# Varying an antibody against a HigA antidote protein

A methionine on one of the target's helices lay against the antibody's second heavy-chain loop, in a site that mixed hydrophobic side chains with polar and charged ones. The target was a HigA-family addiction module antidote protein from Methylobacterium, and the binder was an antibody Fv. All structures and changes in binding described here were predicted, not measured.

Target sequence: MSTVYRLENPCHPGGFLRRNIFEPNNLTVMGMASMLGITRQSLSDFLNEKTGLNAELAFRIEKAFGFNMEMMMEMQSRFDIALVRRREKKMQDELLARARSQPKKTGPQLVRTKPQIVASNRQRAAS

Starting antibody: VH: EVQLVQSGAEVKKPGASVKVSCKASGYTFIDHIMHWVRQAPGQGLEWIGFILLEGGTATYRRKFQGRVTMTADTSTSTVYMELSSLRSEDTAVYYCARDHEPTRIGFAADYWGQGTLVTVSS VL: DVQVTQSPSSLSASVGDRVTITCRSSQSLLNVLNKYLLSWYLHKPGKAPQLLIYEASKRLSGVPDRFSGSGSGTDFTLTISSLQPEDFATYYCQQTYSTPYTFGQGTKVEIK

The two are predicted to dock like this:
Amino acid sequence: MSTVYRLENPCHPGGFLRRNIFEPNNLTVMGMASMLGITRQSLSDFLNEKTGLNAELAFRIEKAFGFNMEMMMEMQSRFDIALVRRREKKMQDELLARARSQPKKTGPQLVRTKPQIVASNRQRAAS
Amino acid sequence: EVQLVQSGAEVKKPGASVKVSCKASGYTFIDHIMHWVRQAPGQGLEWIGFILLEGGTATYRRKFQGRVTMTADTSTSTVYMELSSLRSEDTAVYYCARDHEPTRIGFAADYWGQGTLVTVSS
Amino acid sequence: DVQVTQSPSSLSASVGDRVTITCRSSQSLLNVLNKYLLSWYLHKPGKAPQLLIYEASKRLSGVPDRFSGSGSGTDFTLTISSLQPEDFATYYCQQTYSTPYTFGQGTKVEIK
């Protein structure tokens, strides 16, 4: 029977390389950008998690550092999914906080039901 | 003090699956990459793949792609390797092996499990 | 894939002999940190492999100093300066420059 577990804090591949390869080995962004065949700004943005991994960069990382291209792309995908889920949760929490700070709900309002998150359902209100 | 303890020997029929466990102790589990290596009778060592415990992703040798899955349970410090659609050629001793340094590029395994014999026979 | 080939496939030697095993890679194993990613393992039947040398020439702590590694580019050697009875084993080189991390076919060292 397969063991099922949740990954907490999925890892951006840029941050992974920065923490585990660049920092411990005192690698410079300028030197490694030249080695990878990309601009200094592009590498800096990636290591600082401002940009994501694409397949061409994953290939260059594989040739330079030996990390499998498919594995690194999966790491990026897992990070992207987790980021989206955290934004949804933050938005949900913010909406709930706004609802609690309303002193009272008075009169008819345009009610947004949970199905509007499902997007296509319209529910006719009775009355 | 570092120890890797693997599950016991398995006898399987062709077409079945096997799941080998490797319980780690004596070090910070998520800091080290875990590799799996096998040796079939009369053959050399064969690298199967590794799992990055940070992030939970794995890389497999192409010949095992689609048949092997590596997973981990951080609460028990245990890595698993599952190999499916077993063939007689999969008869081997399977080892888990810890990478020597967590920040190192490449692989150099300083601690190995005791090995798990998997026998695939009709 | 990067291939590594060992030579010889087997050898016989006496206690005290100097033994040299070679490993040749299909491409350079030099990485961006100027390290040659080649390791040497000792393996005895019924036991787990033992790491001897990593990064071509670095001896793992606790490995006797009669074991040494050298080489660069594509050509690497493991040297046992004075063979001991416990050195009867099969030796493997492994490249860890890129996946799949391939092993050589092994060199069996037999004590006369």

Antibody residues carry H: or L: for the heavy or light chain, and target residues have no prefix. Numbering runs sequentially along each chain.

## Design 1: H:Leu51, H:Leu55, L:Tyr33

Engineered into the starting antibody, leucine in place of both H:Ile51 and H:Gly55 and tyrosine in place of L:Leu33 greatly loosened predicted binding. L:Leu33 had rested against Asn25 and Leu27, H:Gly55 had grazed the target, and H:Ile51 had made no lasting contact. The variant could not be placed reliably, leaving the cause unclear.

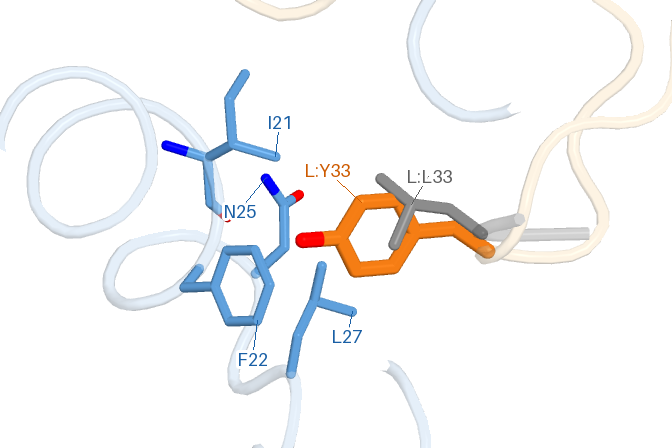
Tyrosine (orange) in place of L:Leu33 (gray), overlaid on the earlier pose near the target's Asn25 and Leu27 (blue). Only one of the repeated predictions is pictured each time, with dashes for its possible hydrogen bonds; a bond that most other predictions lack is treated as absent in the text.

## Design 2: H:Asp54, H:Leu56, L:Leu101

The variant with aspartate in place of H:Glu54 and leucine in place of both H:Gly56 and L:Tyr101 was predicted to bind worse. Aspartate kept the Arg19 salt bridge and hydrogen-bonded to Tyr5, but gave up Cys11 and Asn20, perhaps because it is shorter. H:Leu56 retained the backbone bond to Arg78, although H:Thr57 stopped packing there. L:Leu101 lost a faint contact with Gly66.

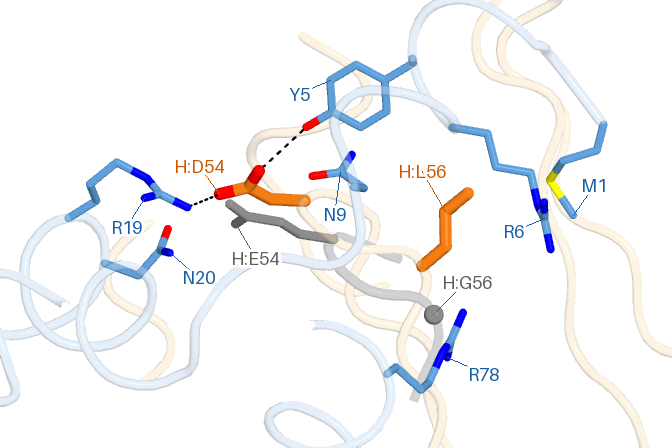
Aspartate in place of H:Glu54 and leucine in place of H:Gly56, with Tyr5, Arg19, Asn20 and Arg78.

## Design 3: H:Ser56, L:Met33, L:Gln101

Per the model, serine in place of H:Gly56, methionine in place of L:Leu33 and glutamine in place of L:Tyr101 probably left recognition intact. Serine added a hydrogen bond to Arg78, methionine covered Asn25 and Leu27 as leucine had, and glutamine lost touch with Gly66. With no net gain, the starting antibody remained the running best.

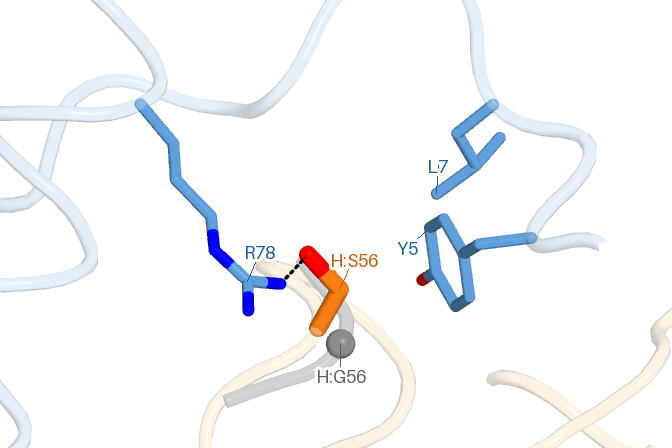
Serine in place of H:Gly56, with Tyr5, Leu7 and Arg78.

## Design 4: H:Phe33, H:Tyr57, L:Glu60

With phenylalanine in place of H:Ile33, tyrosine in place of H:Thr57 and glutamate in place of L:Leu60, modelled binding dropped. Phenylalanine reached Phe16 and Phe67, and tyrosine added Met71, while L:Glu60 stayed off the interface. The backbone bond from H:Gly56 to Arg78 disappeared, which may have outweighed the extra packing.

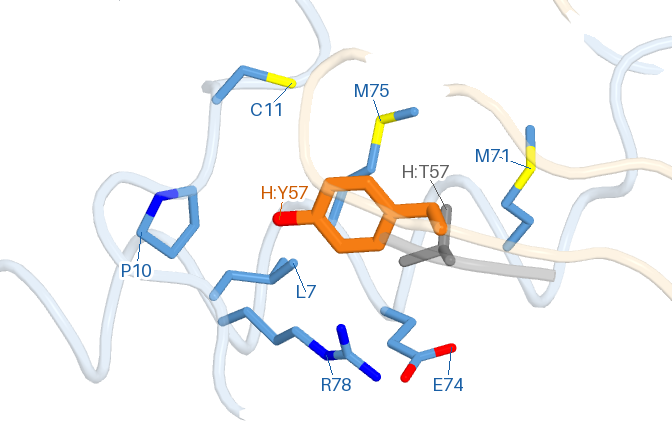
Tyrosine in place of H:Thr57, with Met71, Glu74, Met75 and Arg78.

## Design 5: H:Leu50, H:Ala55, H:Val59

Carrying leucine in place of H:Phe50, alanine in place of H:Gly55 and valine in place of H:Thr59, the modelled complex appeared about as stable as the running best. Leucine largely withdrew from Met71, alanine gained Met75, and valine kept threonine's packing against Asn68 and Met71. Gain and loss may have cancelled, and the mutations were not kept.

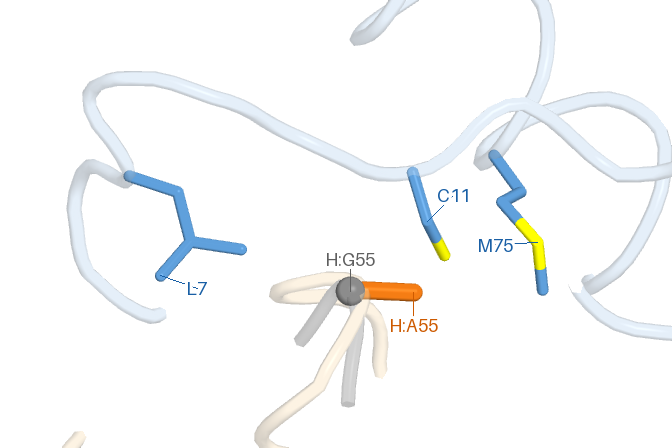
Alanine in place of H:Gly55, with Leu7, Cys11 and Met75.

## Design 6: H:Ser56, H:Pro59, L:Ala99

Engineered into the running best, serine in place of H:Gly56, proline in place of H:Thr59 and alanine in place of L:Thr99 loosened predicted binding. Proline lost Asn68 and Met71, serine made no bond to Arg78, and alanine only skimmed the target. Since serine was tolerated in design 3, proline's constrained backbone may have disturbed CDR-H2.

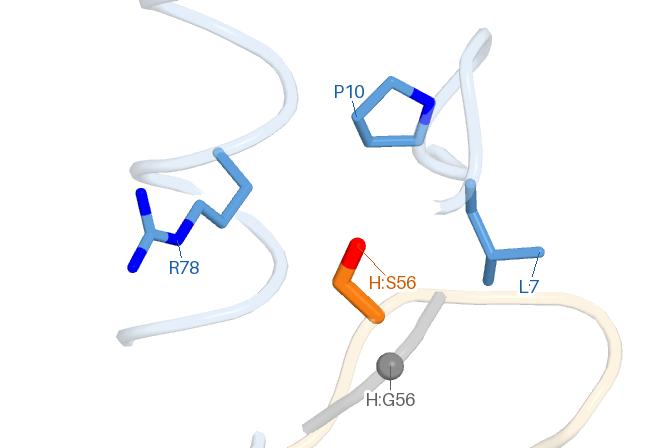
Serine in place of H:Gly56, with Leu7, Pro10 and Arg78.

## Design 7: H:Phe33, L:Arg97

The variant with phenylalanine in place of H:Ile33 and arginine in place of L:Tyr97 was predicted to bind better and became the running best. Where isoleucine had made no steady contact, the ring met Phe16 and Phe67, plausibly burying aromatic surface. Arginine preserved tyrosine's hydrogen bond to the Lys63 backbone. Neither mutation was tested alone, so the credit could not be divided.

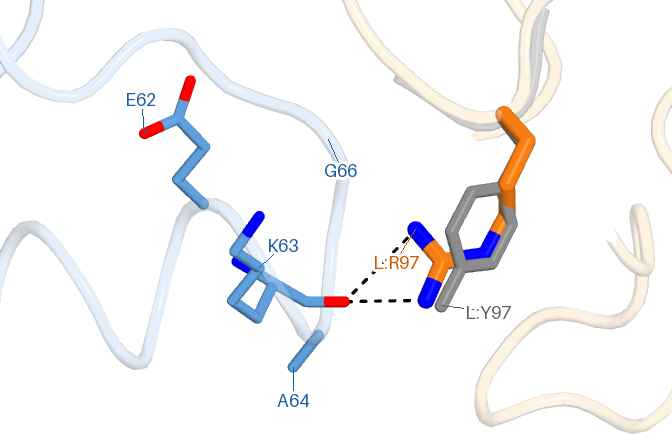
Arginine in place of L:Tyr97, with Glu62, Lys63 and Ala64.

## Design 8: H:Tyr57, H:Thr105

With tyrosine in place of H:Thr57 and threonine in place of H:Ile105, binding fell, per the model. Tyrosine kept the packing but lost threonine's bond to the Met71 backbone, and H:Gly56 again released Arg78. H:Thr105 left Ile21 and Phe65, suggesting that a smaller, polar side chain suited this hydrophobic patch poorly.

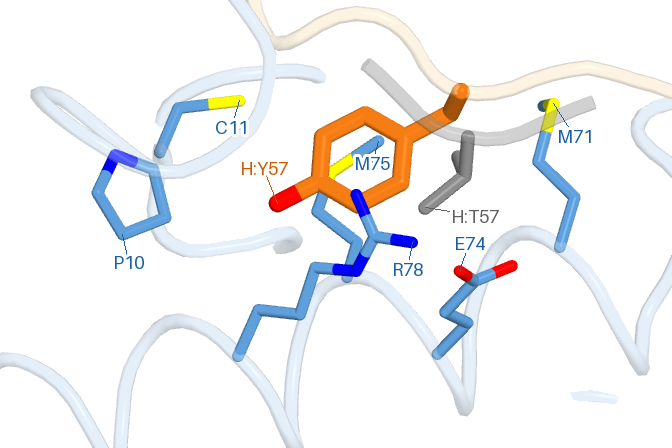
Tyrosine in place of H:Thr57, beside Met71, Glu74, Met75 and Arg78.

## Design 9: H:Val30, H:Tyr107

Carrying valine in place of H:Ile30 and tyrosine in place of H:Phe107, the predicted complex appeared less stable than the running best. The contacts did not explain this: neither H:Ile30 nor valine engaged the target, and both rings lay against Phe67. One possibility was the cost of putting a hydroxyl in nonpolar surroundings.

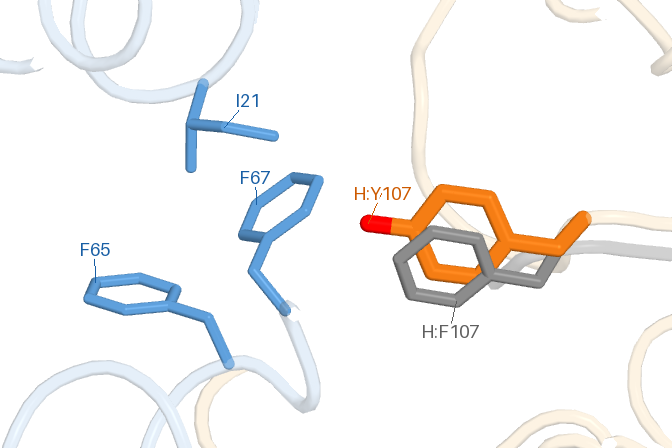
Tyrosine in place of H:Phe107, with Ile21, Phe65 and Phe67.

## Design 10: H:Arg58, H:Leu59

Built into the running best, arginine in place of H:Ala58 and leucine in place of H:Thr59 weakened computed binding. Leucine retained Asn68 and Met71. Alanine had only brushed Met71, whereas arginine brought positive charge close to Arg78. Repulsion may explain why the antibody shifted and H:Thr57 came off Glu74 and Arg78.

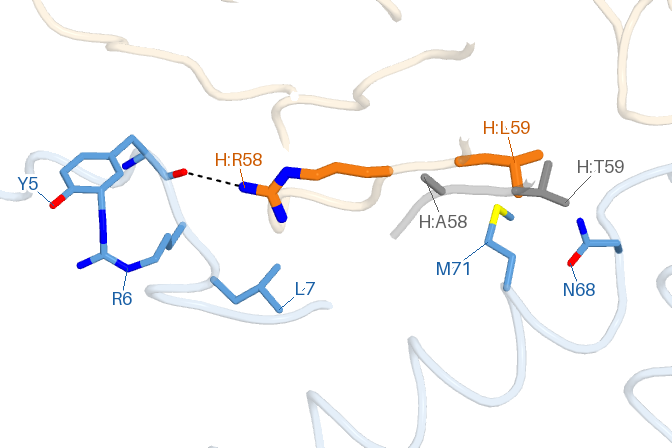
Arginine in place of H:Ala58 and leucine in place of H:Thr59, with Asn68 and Met71.

## Design 11: H:Thr30, H:Tyr33, H:Thr58

The variant with threonine in place of both H:Ile30 and H:Ala58 and tyrosine in place of H:Phe33 bound worse in the prediction. The threonines changed little locally, but tyrosine only grazed Phe16 and Phe67, possibly because its hydroxyl fitted poorly there. H:Leu52 and H:Thr59 also lost their packing against Met71.

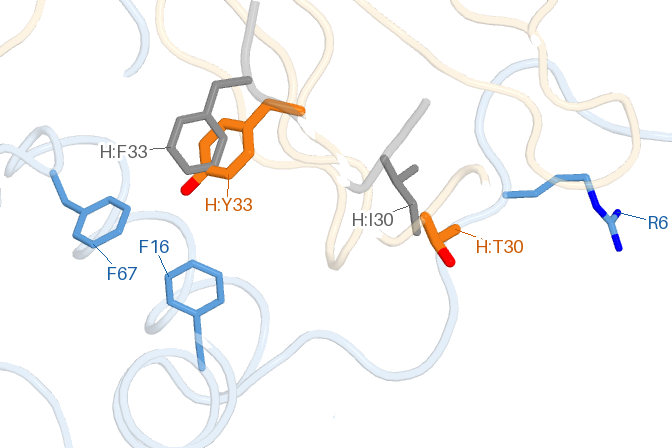
Tyrosine in place of H:Phe33 and threonine in place of H:Ile30, with Arg6, Phe16 and Phe67.

## Design 12: H:Thr30, H:Tyr57, H:Thr105

With threonine in place of both H:Ile30 and H:Ile105 and tyrosine in place of H:Thr57, predicted binding dropped. As in design 8, the hydrogen bonds to Met71 and Arg78 vanished. H:Thr105 held Ile21 this time but still missed Phe65, and H:Thr30 offered no compensating contact.

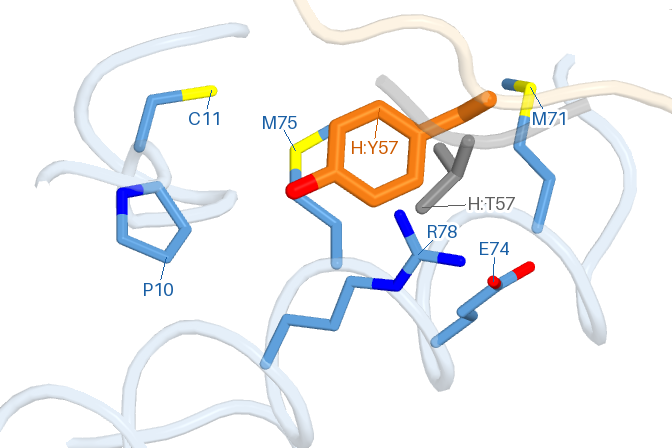
Tyrosine in place of H:Thr57, with Cys11, Met71, Met75 and Arg78.

## Design 13: H:Ala102, L:Gln99, L:Phe101

Carrying alanine in place of H:Pro102, glutamine in place of L:Thr99 and phenylalanine in place of L:Tyr101, the modelled complex appeared more stable than the running best, and all three were carried forward. The longer glutamine turned glancing contacts into a Gly66 backbone bond and packing against Asn68. L:Phe101 still only brushed Gly66, and alanine just reached Ile21.

Removing proline may have let CDR-H3 resettle: H:Thr103 gained Pro24 and Asn25, and H:Phe107 gained Gly66, although H:Arg104 left Asn20.

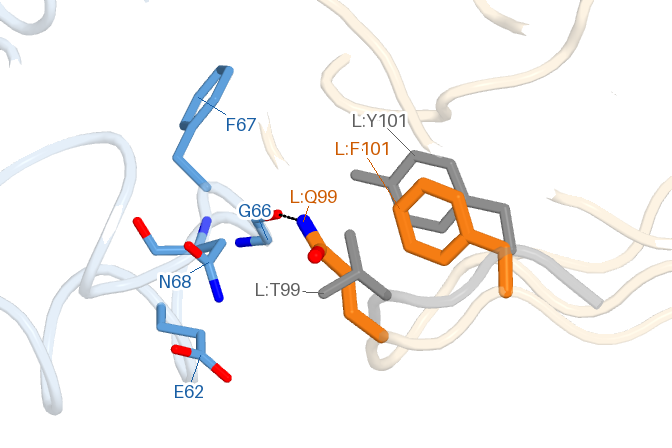
Glutamine in place of L:Thr99 and phenylalanine in place of L:Tyr101, with Gly66 and Asn68.

## Design 14: H:Met53, H:Phe57

Engineered into the running best, methionine in place of H:Leu53 and phenylalanine in place of H:Thr57 preserved predicted binding. H:Met53 made a new backbone bond to Tyr5, and the ring added Leu7. These gains may have offset the loss of threonine's bond to Met71 and H:Gly56's to Arg78. Neither mutation was kept.

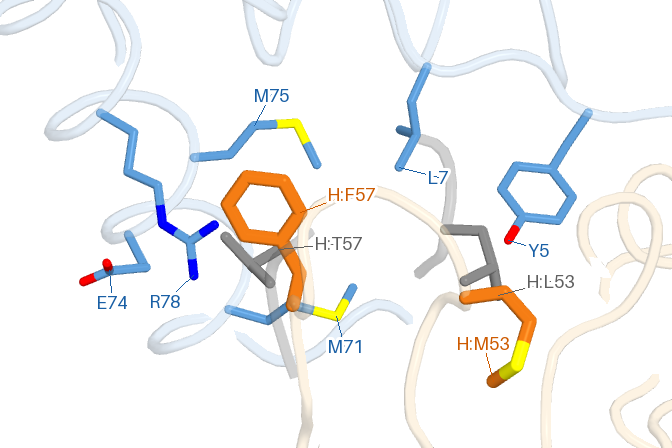
Phenylalanine in place of H:Thr57 and methionine in place of H:Leu53, with Tyr5, Leu7, Met71 and Arg78.

## Design 15: H:Tyr50, H:Ile52, H:Ala55

The variant with tyrosine in place of H:Phe50, isoleucine in place of H:Leu52 and alanine in place of H:Gly55 was predicted to bind better and became the running best. Tyrosine kept Met71, and isoleucine kept Phe16, Phe67 and Met71. Alanine's methyl settled against Cys11 and Met75, which glycine had scarcely reached. H:Thr59 gained a hydrogen bond to Asn68, while H:Thr57 left Met71. Closer packing may have helped, but no mutation was isolated.

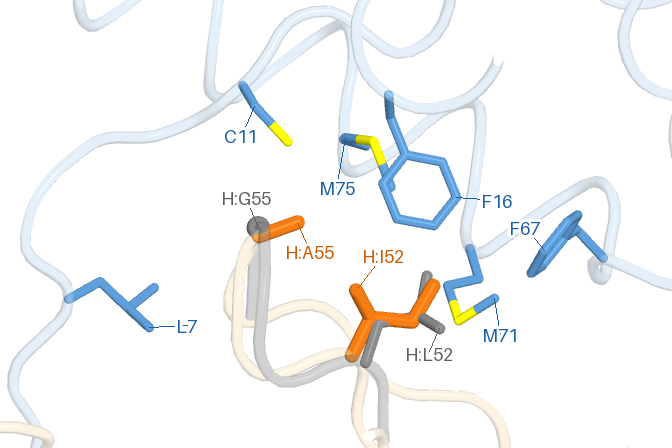
Isoleucine in place of H:Leu52 and alanine in place of H:Gly55, with Cys11, Phe16, Phe67 and Met75.

## Design 16: H:Ser50, H:Glu57, L:Trp33

With serine in place of H:Tyr50, glutamate in place of H:Thr57 and tryptophan in place of L:Leu33, modelled binding fell sharply. Serine lost Met71. Glutamate formed a salt bridge with Arg78 but also approached the like-charged Glu74, and tryptophan spread onto Ile21 and Phe65. The antibody shifted and H:Phe33 left Phe16, suggesting that the new contacts could not repay the lost packing.

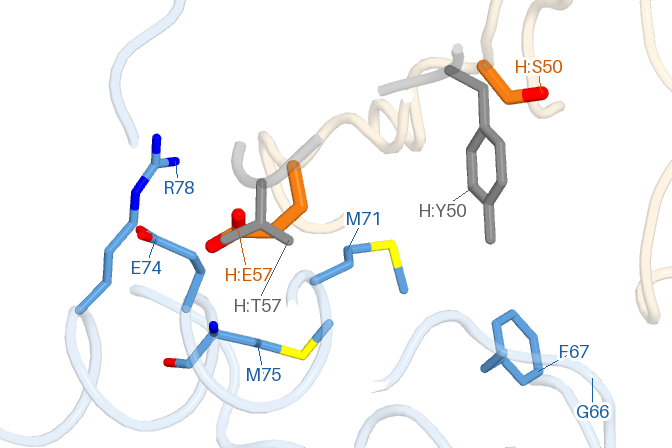
Glutamate in place of H:Thr57 and serine in place of H:Tyr50, with Met71, Glu74 and Arg78.

## Design 17: H:Phe57, H:Pro102, L:Tyr97

Per the model, phenylalanine in place of H:Thr57, proline in place of H:Ala102 and tyrosine in place of L:Arg97 probably impaired recognition severely. Phenylalanine added Met71, but the pose moved, and H:Tyr50 and H:Thr59 lost that residue. Proline grazed Pro24 instead of Ile21, and tyrosine made no bond to Lys63. Because H:Phe57 was tolerated in design 14, the two reversions were plausible contributors.

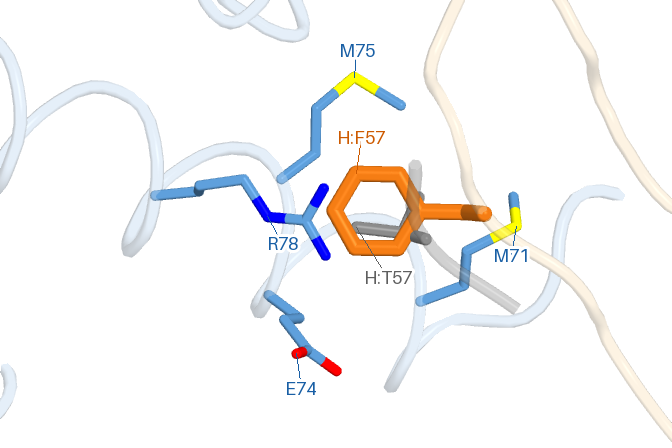
Phenylalanine in place of H:Thr57, with Met71, Glu74, Met75 and Arg78.

## What the target wanted from a binder

Design 15 was the best overall, with far better predicted binding than the start. It combined H:Phe33, H:Tyr50, H:Ile52, H:Ala55, H:Ala102, L:Arg97, L:Gln99 and L:Phe101.

Final antibody: VH: EVQLVQSGAEVKKPGASVKVSCKASGYTFIDHFMHWVRQAPGQGLEWIGYIILEAGTATYRRKFQGRVTMTADTSTSTVYMELSSLRSEDTAVYYCARDHEATRIGFAADYWGQGTLVTVSS VL: DVQVTQSPSSLSASVGDRVTITCRSSQSLLNVLNKYLLSWYLHKPGKAPQLLIYEASKRLSGVPDRFSGSGSGTDFTLTISSLQPEDFATYYCQQTRSQPFTFGQGTKVEIK

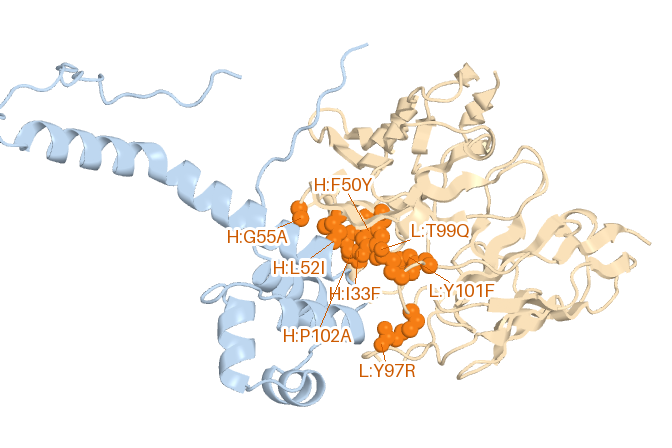
The final complex, with the target pale blue, the antibody pale orange and side chains differing from the start as orange spheres.

The predictions favored close coverage of the hydrophobic surface: aromatic H:Phe33 and H:Tyr50, together with aliphatic H:Ile52, over Phe16, Phe67 and Met71, and small H:Ala55 against Cys11 and Met75. Nonpolar H:Ile105, H:Phe107, L:Val32 and L:Leu33 extended that cover across Ile21, Leu27, Phe65 and Phe67.

They also favored polar groups with the reach to meet their partners: acidic H:Glu54 at Arg19 and Asn20, the H:Gly56 backbone at Arg78, H:Thr59 and L:Gln99 at Asn68, and L:Arg97 at the Lys63 backbone. Compact, neutral H:Thr57 suited the mixed charges of Glu74 and Arg78.

Because mutations came in groups, the warnings remained inferences. The predictions argued against hydroxyls on H:Phe33 or H:Phe107, small polar replacements for H:Tyr50 or H:Ile105, tyrosine in place of H:Thr57, proline in place of H:Thr59 or H:Ala102, and like charges beside Glu74 or Arg78.